Designing a minibinder against SH2 domain-containing adapter protein F

Our target is SH2 domain-containing adapter protein F, or the portion of it shown here. The site combines hydrophobic side chains on the target's helices with neighbouring strands and loops that carry aromatic, polar and charged groups.

The target sequence is: MGGLDSEGPGRDVLFLSLILSWYHGAISRTDAENLLRLCKEASYLVRNSETSKNDFSLSLKSSQGFMHMKLSRTKEHKYVLGQNSPPFSSVPEIVHHYASRKLPIKGAEHMSLLYPVAIRTL

We start from a 73-residue minibinder with three helices: SAERRILRAQAKIFSKIMAKATVNTYTVNDFEALFMAVDILIDKFKQNNMDTTILKKHYDKLEKLIKEKAAMQ

Folding the sequences together gives this model.
Amino acid sequence: MGGLDSEGPGRDVLFLSLILSWYHGAISRTDAENLLRLCKEASYLVRNSETSKNDFSLSLKSSQGFMHMKLSRTKEHKYVLGQNSPPFSSVPEIVHHYASRKLPIKGAEHMSLLYPVAIRTL
Amino acid sequence: SAERRILRAQAKIFSKIMAKATVNTYTVNDFEALFMAVDILIDKFKQNNMDTTILKKHYDKLEKLIKEKAAMQ
């Protein structure tokens, strides 16, 4: 954070975290796991994909450990979670949809996105 | 209400961000994140019976910037 990243995109990501409580930007898969290790089952966050330009990744603490699922953008500017979800208009719509419904993900079929992890959890 | 005051402050900050935004300001992921955020703000404005006209303009601008940025790849 500091004064060096108080300008430009870095400051804007912090502002975005006030609106998108679960969005962490360019943090790594390992950073996501370190955060989720401190959290209860069904805690989740969204971050930038490390391997797929323009895609996002959803990271989840499950009963079977940490899970990482791609949020893939289609040609029609829609998003799909993993391979089995229907297309949604946006990532927030996916997050909202699966907050009350079971995930279409093998190994997490009885889980929902219950507890968003904020950038600063106190 | 306190919620409406917070939402107006967030929209004002969002508008300042959008005023400086050009295709070279942000990555595609940054623009997509702004797009996600404006979508949430629009929904919250609707829930609070607030005017969404300015936020919808930001939504449209972001949609165009995302397409333009992606095409530069």
């Amino acid at each position: 954070m500091g004064g060096l990243d108080s300008e430009g995109p870095g400051r804007d990501v912090l502002f975005l975290s006030l609106i998108l409580s679960w969005y962490h930007g360019a943090i790594s898969r390992t950073d996501a796991e370190n955060l989720l290790r401190l959290c209860k089952e069904a805690s989740y966050l969204v971050r930038n994909s490390e391997t797929s330009k323009n895609d996002f990744s959803l990271s989840l603490k499950s009963s079977q450990g940490f899970m990482h699922m791609k949020l893939s953008r289609t040609k029609e500017h829609k998003y799909v979670l993993g391979q089995n979800s229907p297309p949604f208009s946006s990532v927030p719509e996916i997050v909202h949809h699966y907050a009350s419904r079971k995930l279409p993900i093998k190994g997490a079929e009885h889980m929902s996105l219950l507890y968003p992890v904020a950038i600063r959890t106190l | 209400s306190a919620e409406r005051r917070i939402l107006r402050a967030q929209a004002k900050i969002f508008s300042k961000i959008m005023a400086k935004a050009t295709v070279n300001t942000y990555t595609v992921n940054d623009f997509e994140a702004l797009f996600m955020a404006v979508d949430i703000l629009i929904d919250k404005f609707k829930q609070n019976n607030m005017d969404t006209t300015i936020l919808k303009k930001h939504y449209d601008k972001l949609e165009k910037l995302i397409k333009e940025k992606a095409a530069m790849q």

All the structures and outcomes here are computed rather than measured, so real binding may differ. Each trial edits the best binder so far, which we call the parent.

We begin with L41H and Q73K together. Swap these in and the design ends up a far weaker predicted binder. In the parent, L41 on the second helix rests against target I19, and the terminal Q73 hydrogen-bonds to target K53. The variant has no reliable placement on the target. A polar histidine may suit that greasy contact poorly, but we cannot separate the two edits, and neither is kept.

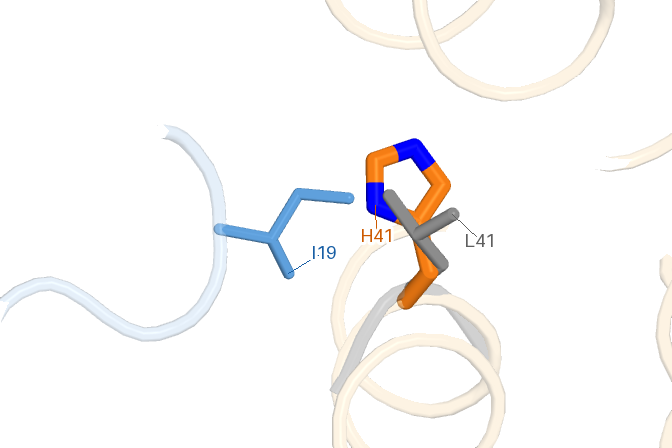
L41H is overlaid on the parent's pose beside target I19, with the old side chain gray, the new one orange and the target blue. Each close-up shows one of several predicted models, with close polar atoms joined by dashes; only those that persist from model to model count as bonds in the text.

Next is E32Y, also on the second helix. The predicted affinity it confers trails the parent's by a wide margin. The glutamate lies against target F56, forms a salt bridge with target R73 and hydrogen-bonds to target H77 and Y79. With tyrosine, the binding arrangement becomes uncertain. Plausibly, the neutral ring gives up that polar network and finds nothing to replace it.

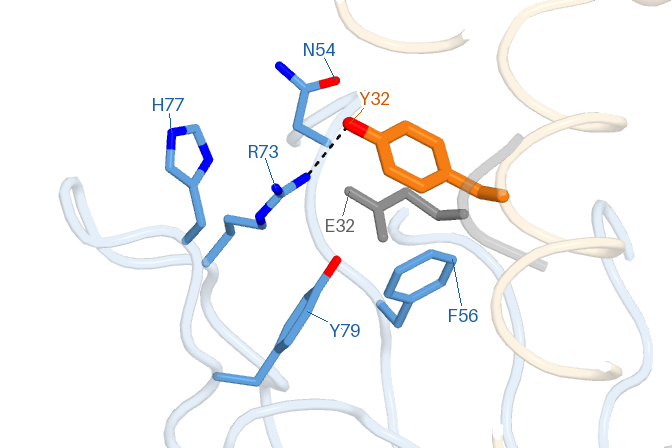
E32Y is shown with target N54, F56, R73, H77 and Y79.

Following A33F, one position along, the target is expected to be bound worse than by the parent. The small alanine sits against target Y23. A phenyl ring may need more room than is available there, although the variant's placement is too doubtful to show a specific clash.

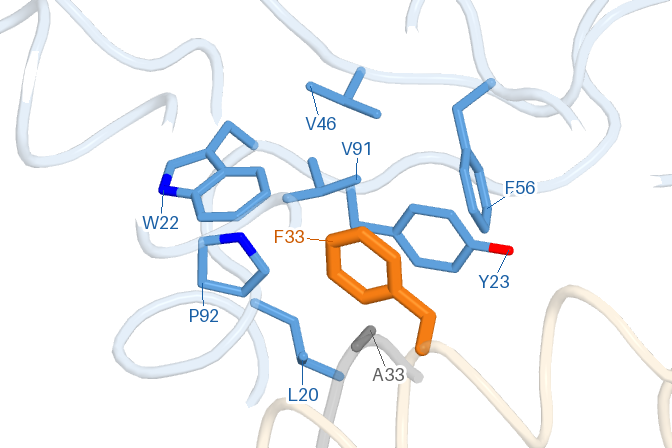
A33F appears among target L20, W22, Y23, V46, F56, V91 and P92.

On the first helix we try I17S, and predicted affinity goes down sharply. The parent's I17 joins its Q10, I13 and F14 around the ring of target F15. Serine is short and polar, so it probably leaves part of that ring uncovered, and no dependable complex emerges.

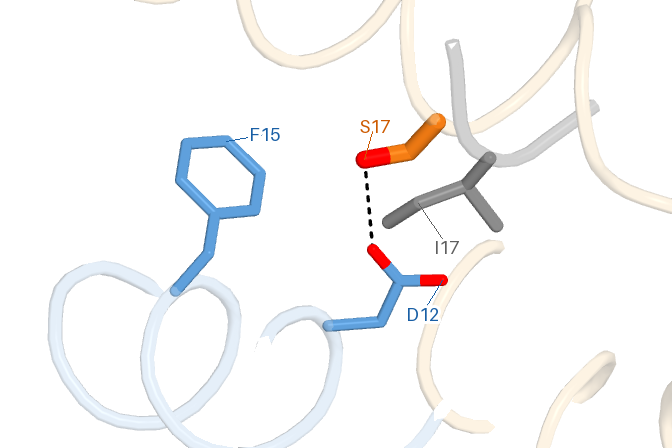
I17S is shown beside target D12 and F15.

For the N29D variant, modelled affinity falls far below the parent's. This asparagine, early in the second helix, nestles among target N48, N54 and F56 and hydrogen-bonds to the backbone of target D55. Aspartate has a similar shape but is charged and cannot donate a hydrogen bond. That may matter in this parent's particular arrangement, though the variant's own contacts are unresolved.

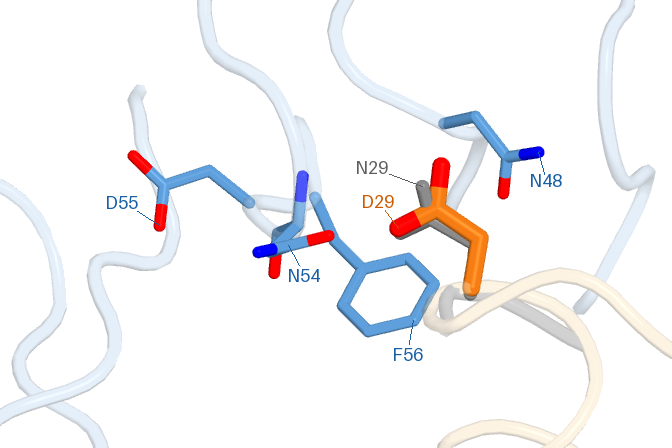
N29D is overlaid on the parent's pose with target N48, N54, D55 and F56.

Swap in E32M and the design ends up a much weaker binder in the prediction. Methionine is flexible and could in principle lie against target F56, but it cannot reproduce glutamate's bonds to target R73, H77 and Y79. No clear binding mode appears. As with tyrosine, the likely cost is polar contacts lost without compensation.

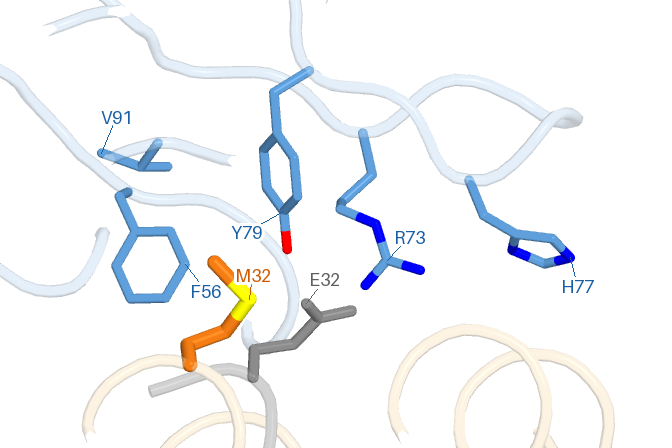
E32M is shown with target F56, R73, H77, Y79 and V91.

The computed affinity conferred by V28E trails that of the parent. Valine, near the beginning of the second helix, leans on target N54. Glutamate brings a longer, charged side chain to that spot, but we cannot place this variant reliably, and the contacts leave the loss unexplained.

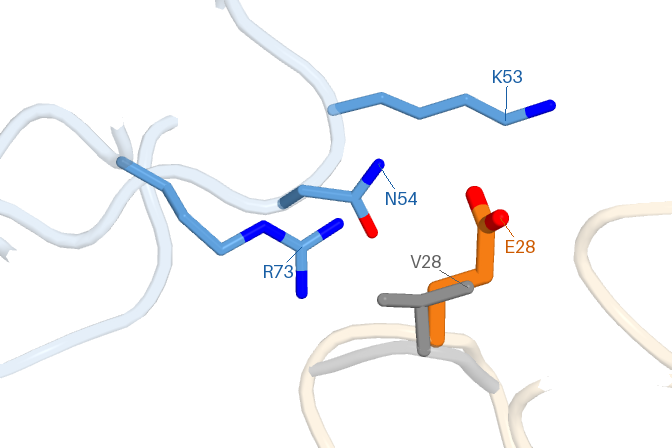
V28E appears near target K53, N54 and R73.

Following F14L, the target is predicted to be bound far worse than by the parent. The binder's F14, on the first helix, meets target F15, whereas the leucine variant has no well-defined position. Leucine is still hydrophobic, which suggests that the size or flat face of the aromatic ring matters here.

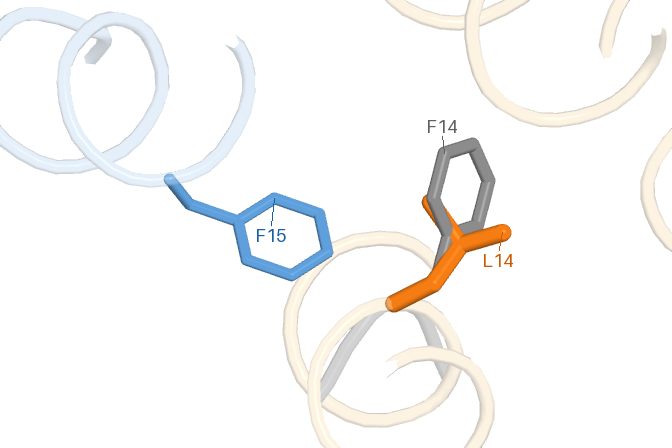
F14L is shown beside target F15.

Predicted affinity for the Y26N variant goes down a long way. The tyrosine sits in the loop between the first two helices, where it touches target D12 and hydrogen-bonds to it. Asparagine can also make hydrogen bonds, but may lack the reach and surface of the ring. Where this variant sits is uncertain, and the starting design is still our parent.

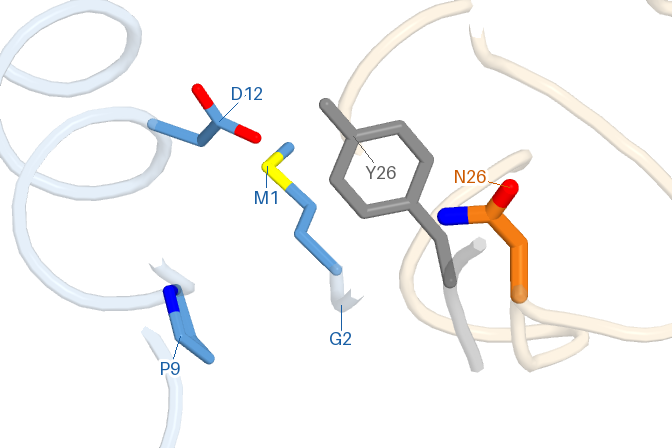
Y26N is shown with target M1, G2, P9 and D12.

For the I13E variant, predicted affinity rises far above the parent's. On the first helix, glutamate lies against target F15 just as isoleucine does, and elsewhere binder M36 gains contact with target Y79. Perhaps the glutamate's carbon stem preserves the packing while its charged tip faces water, but the contacts hardly explain so large a gain. We carry I13E forward.

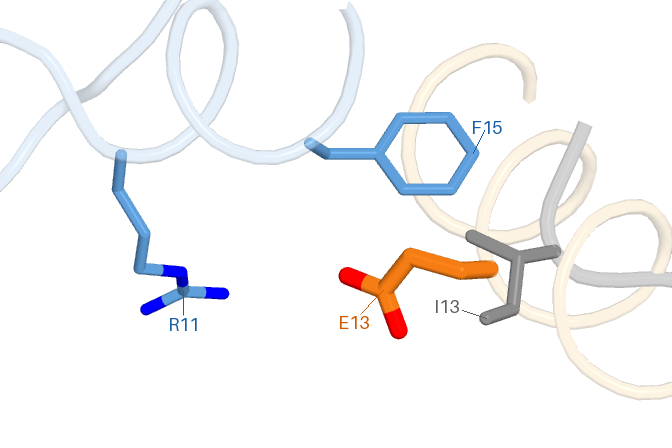
I13E appears beside target R11 and F15.

Swap in Q10E, a helical turn away, and we end up with a weaker predicted binder than the new parent. Glutamine rests on target F15, while glutamate only grazes target L18 and I19. Binder E32 also loses its hydrogen bond to target H77. Another negative charge so near binder E13 may push this side chain off the ring.

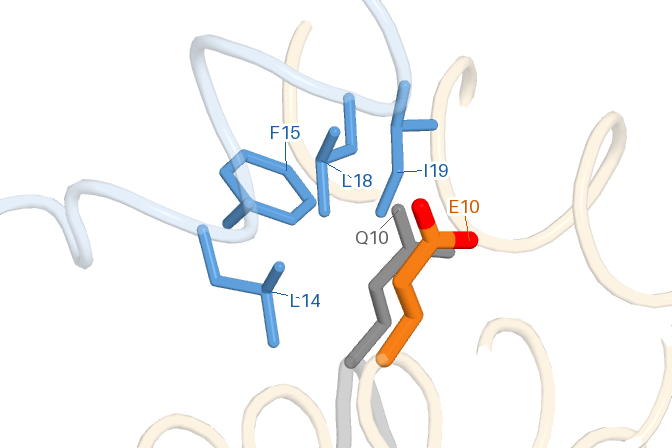
Q10E is shown with target L14, F15, L18 and I19.

The modelled affinity conferred by Y26E trails the parent's. Here the loop tyrosine covers target G3 and L4 and hydrogen-bonds to target D12, whereas glutamate merely brushes the first two. Binder K20 gains a salt bridge to target D12, and binder N29 a hydrogen bond to the backbone of target K53. However, binder E32 loses its bond to target H77, and binder M36 leaves target Y79. As with asparagine, the ring seems hard to replace.

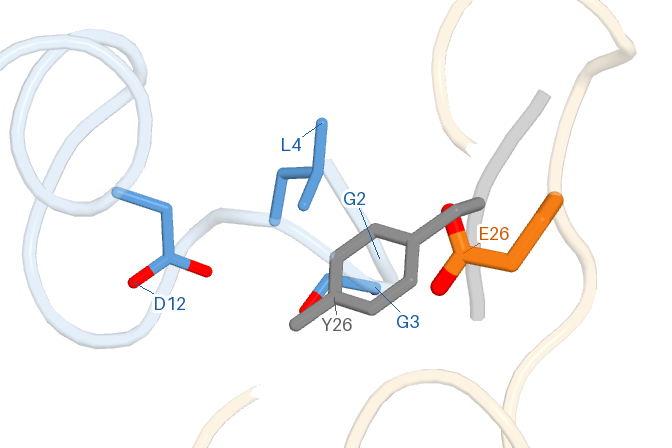
Y26E appears with target G2, G3, L4 and D12.

Following E32K, the target is expected to be bound better than by the parent. Glutamate's contacts with target F56, R73 and H77 give way to a hydrogen bond from lysine to the backbone of target K53, and the binder shifts. Its M36 now reaches target W22 and Y23, and its F14 reaches target L16, while its N29 loses packing against target N48 and F56 and the bond to target D55. Unlike tyrosine or methionine, lysine apparently offers an alternative polar anchor that supports a different pose. E32K joins the parent.

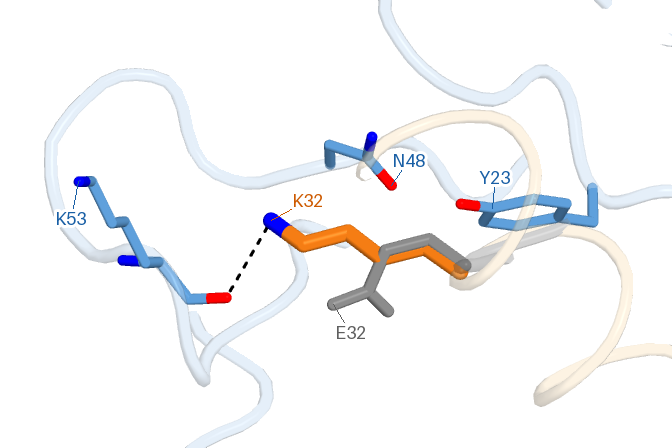
E32K is shown with target Y23, N48 and K53, with the earlier binder overlaid on the variant's pose.

Predicted affinity for the F14Q variant goes down steeply. In this parent the phenylalanine contacts both F15 and L16 of the target, and with glutamine the complex is no longer well defined. A polar amide seems a poor match for that hydrophobic patch, and together with the leucine result it points to a need for the ring.

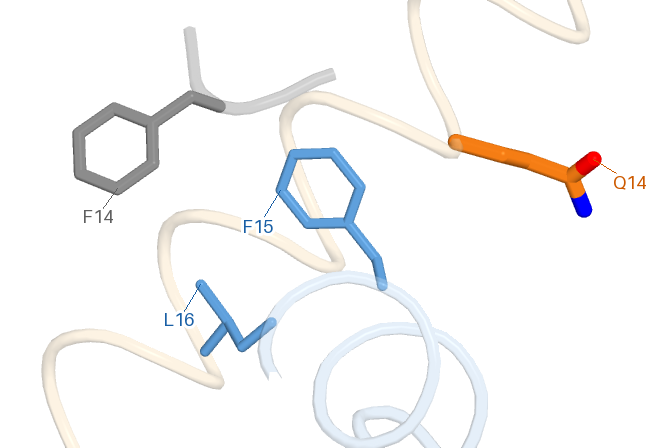
F14Q is overlaid on the parent's pose beside target F15 and L16.

For the A37V variant, computed affinity falls well below the parent's, a large loss. Alanine, in the middle of the second helix, presses against target L20. Valine is bulkier, branches close to the backbone and is less comfortable in a helix. It may hold the two surfaces apart, though we have no trustworthy pose to confirm that.

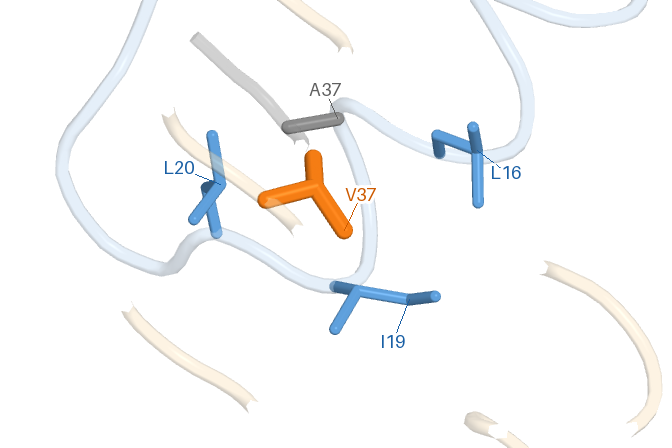
A37V appears with target L16, I19 and L20.

Swap in D39Q and D43F together and the design ends up a stronger predicted binder. Both sit later in the second helix. Glutamine keeps the aspartate's contacts with target S90 and P92 and adds hydrogen bonds to target Y79 and the backbone of target V91. Phenylalanine removes a negative charge close to target E93 and spreads across target P92, E93 and H96. Elsewhere, binder K32 and A70 settle against target K53, while binder M36 leaves target P92 and binder Q47 leaves target H96. New hydrogen bonds, broader packing and less repulsion could all contribute, so neither edit gets the credit alone. We carry both forward.

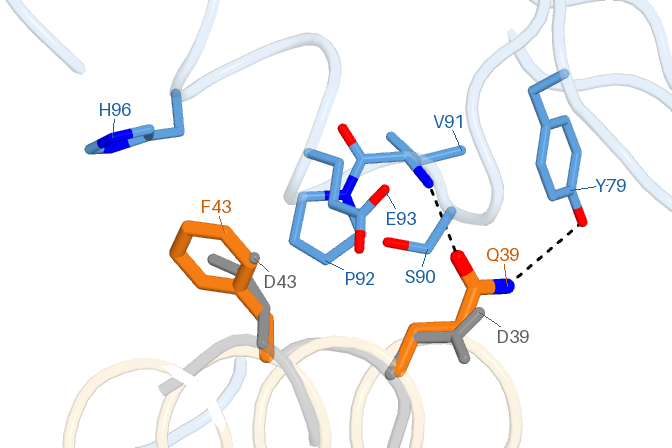
D39Q and D43F are shown with target Y79, S90, V91, P92, E93 and H96.

The predicted affinity conferred by T25W with Y59E roughly equals the parent's. The loop threonine has no lasting contact, and tryptophan only skims target G3. On the third helix, tyrosine's hydrogen bond to target R73 disappears, and glutamate finds no steady partner. Binder K32 gains contact with target N48, and binder F35 with target F56 and Y79, but binder Q39 loses its bond to that tyrosine. These changes may cancel, and we keep the parent.

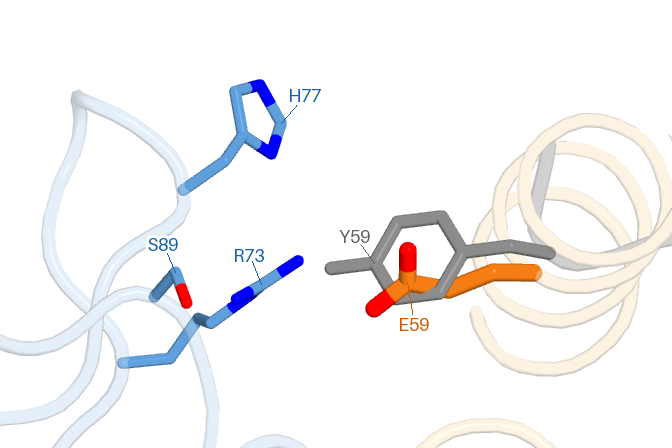
Y59E appears with target R73, H77 and S89.

Following N29D, now made in the current parent, the target is expected to be bound about as well as before. Both asparagine and aspartate hydrogen-bond to target N48. Aspartate also touches target A26, while binder A70 loses contact with target K53. The same edit is very costly in the starting design, so the difference probably lies in the shifted pose, where this position no longer bonds to the backbone of target D55. The edit is not kept.

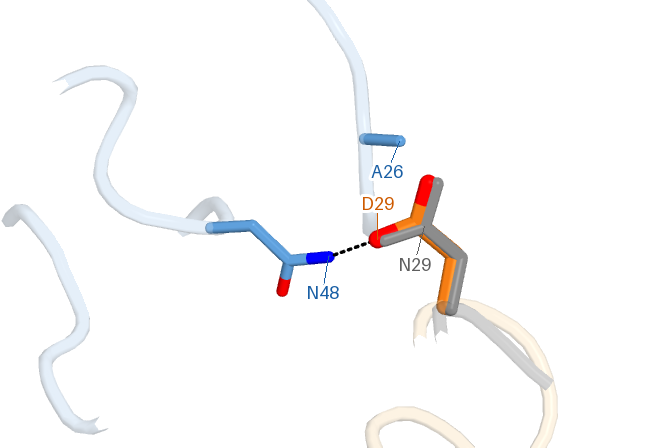
N29D is shown beside target A26 and N48.

Predicted affinity for the variant with E63D and A70E, both on the third helix, stays about the same. The shorter aspartate keeps the salt bridge to target R73 but loses the hydrogen bond to target H77. Glutamate lies against target K53 as alanine does, without forming a salt bridge. Binder N29 and A33 pick up target A26 and M1 respectively, and binder K32 loses its packing against target K53. The exchange looks even, and the parent stands.

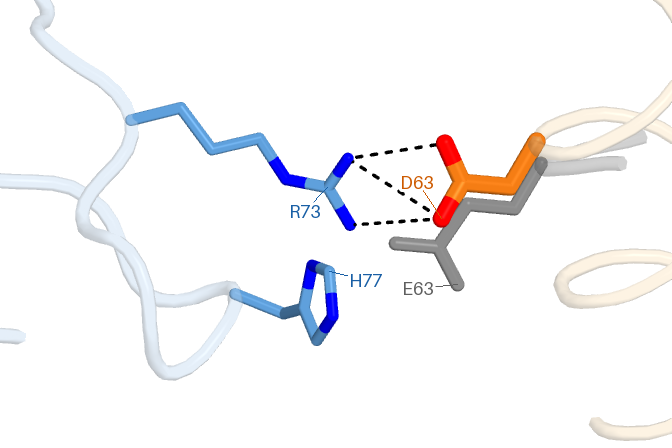
E63D appears with target R73 and H77.

The best design of the series therefore carries I13E, E32K, D39Q and D43F, and is predicted to bind far better than the start. Its sequence is: SAERRILRAQAKEFSKIMAKATVNTYTVNDFKALFMAVQILIFKFKQNNMDTTILKKHYDKLEKLIKEKAAMQ

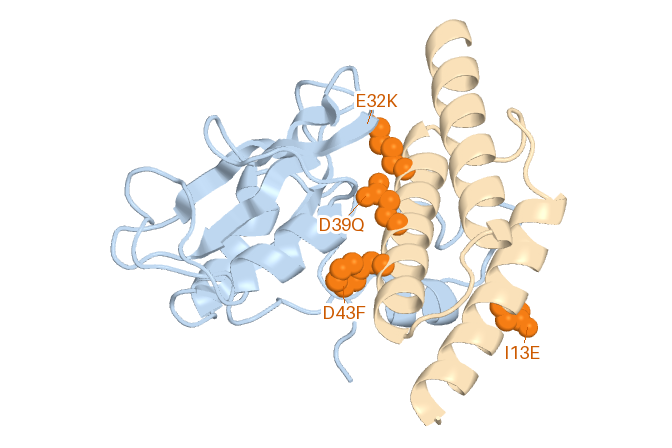
The whole final complex is shown with the target pale blue, the binder pale orange and the side chains that differ from the start as orange spheres.

So what does this target want from a binder? The predictions favor a first helix that surrounds target F15, using an aromatic F14, a hydrophobic I17, a neutral Q10 and glutamate rather than isoleucine at position 13. They favor tyrosine at loop position 26, against target L4. On the second helix, the hydrophobic L34, M36, I40 and L41 cover the target surface around L16, I19, L20 and W22, though none is tested alone, and alanine is preferred to the larger residues tried at positions 33 and 37.

Around that core, the predictions favor a lysine at binder position 32 that reaches the backbone of target K53, and the pairing of a hydrogen-bonding Q39 with an aromatic F43 near target P92 and E93. The paired edits involving the third helix make little net difference. The things to avoid are shrinking the rings at binder positions 14 and 26, putting a small polar residue at 17, crowding the alanines, and probably placing an acid beside target E93. At binder positions 29 and 32, the preferred chemistry appears to depend on the pose, so each side chain is best judged by the partners it can reach in that design.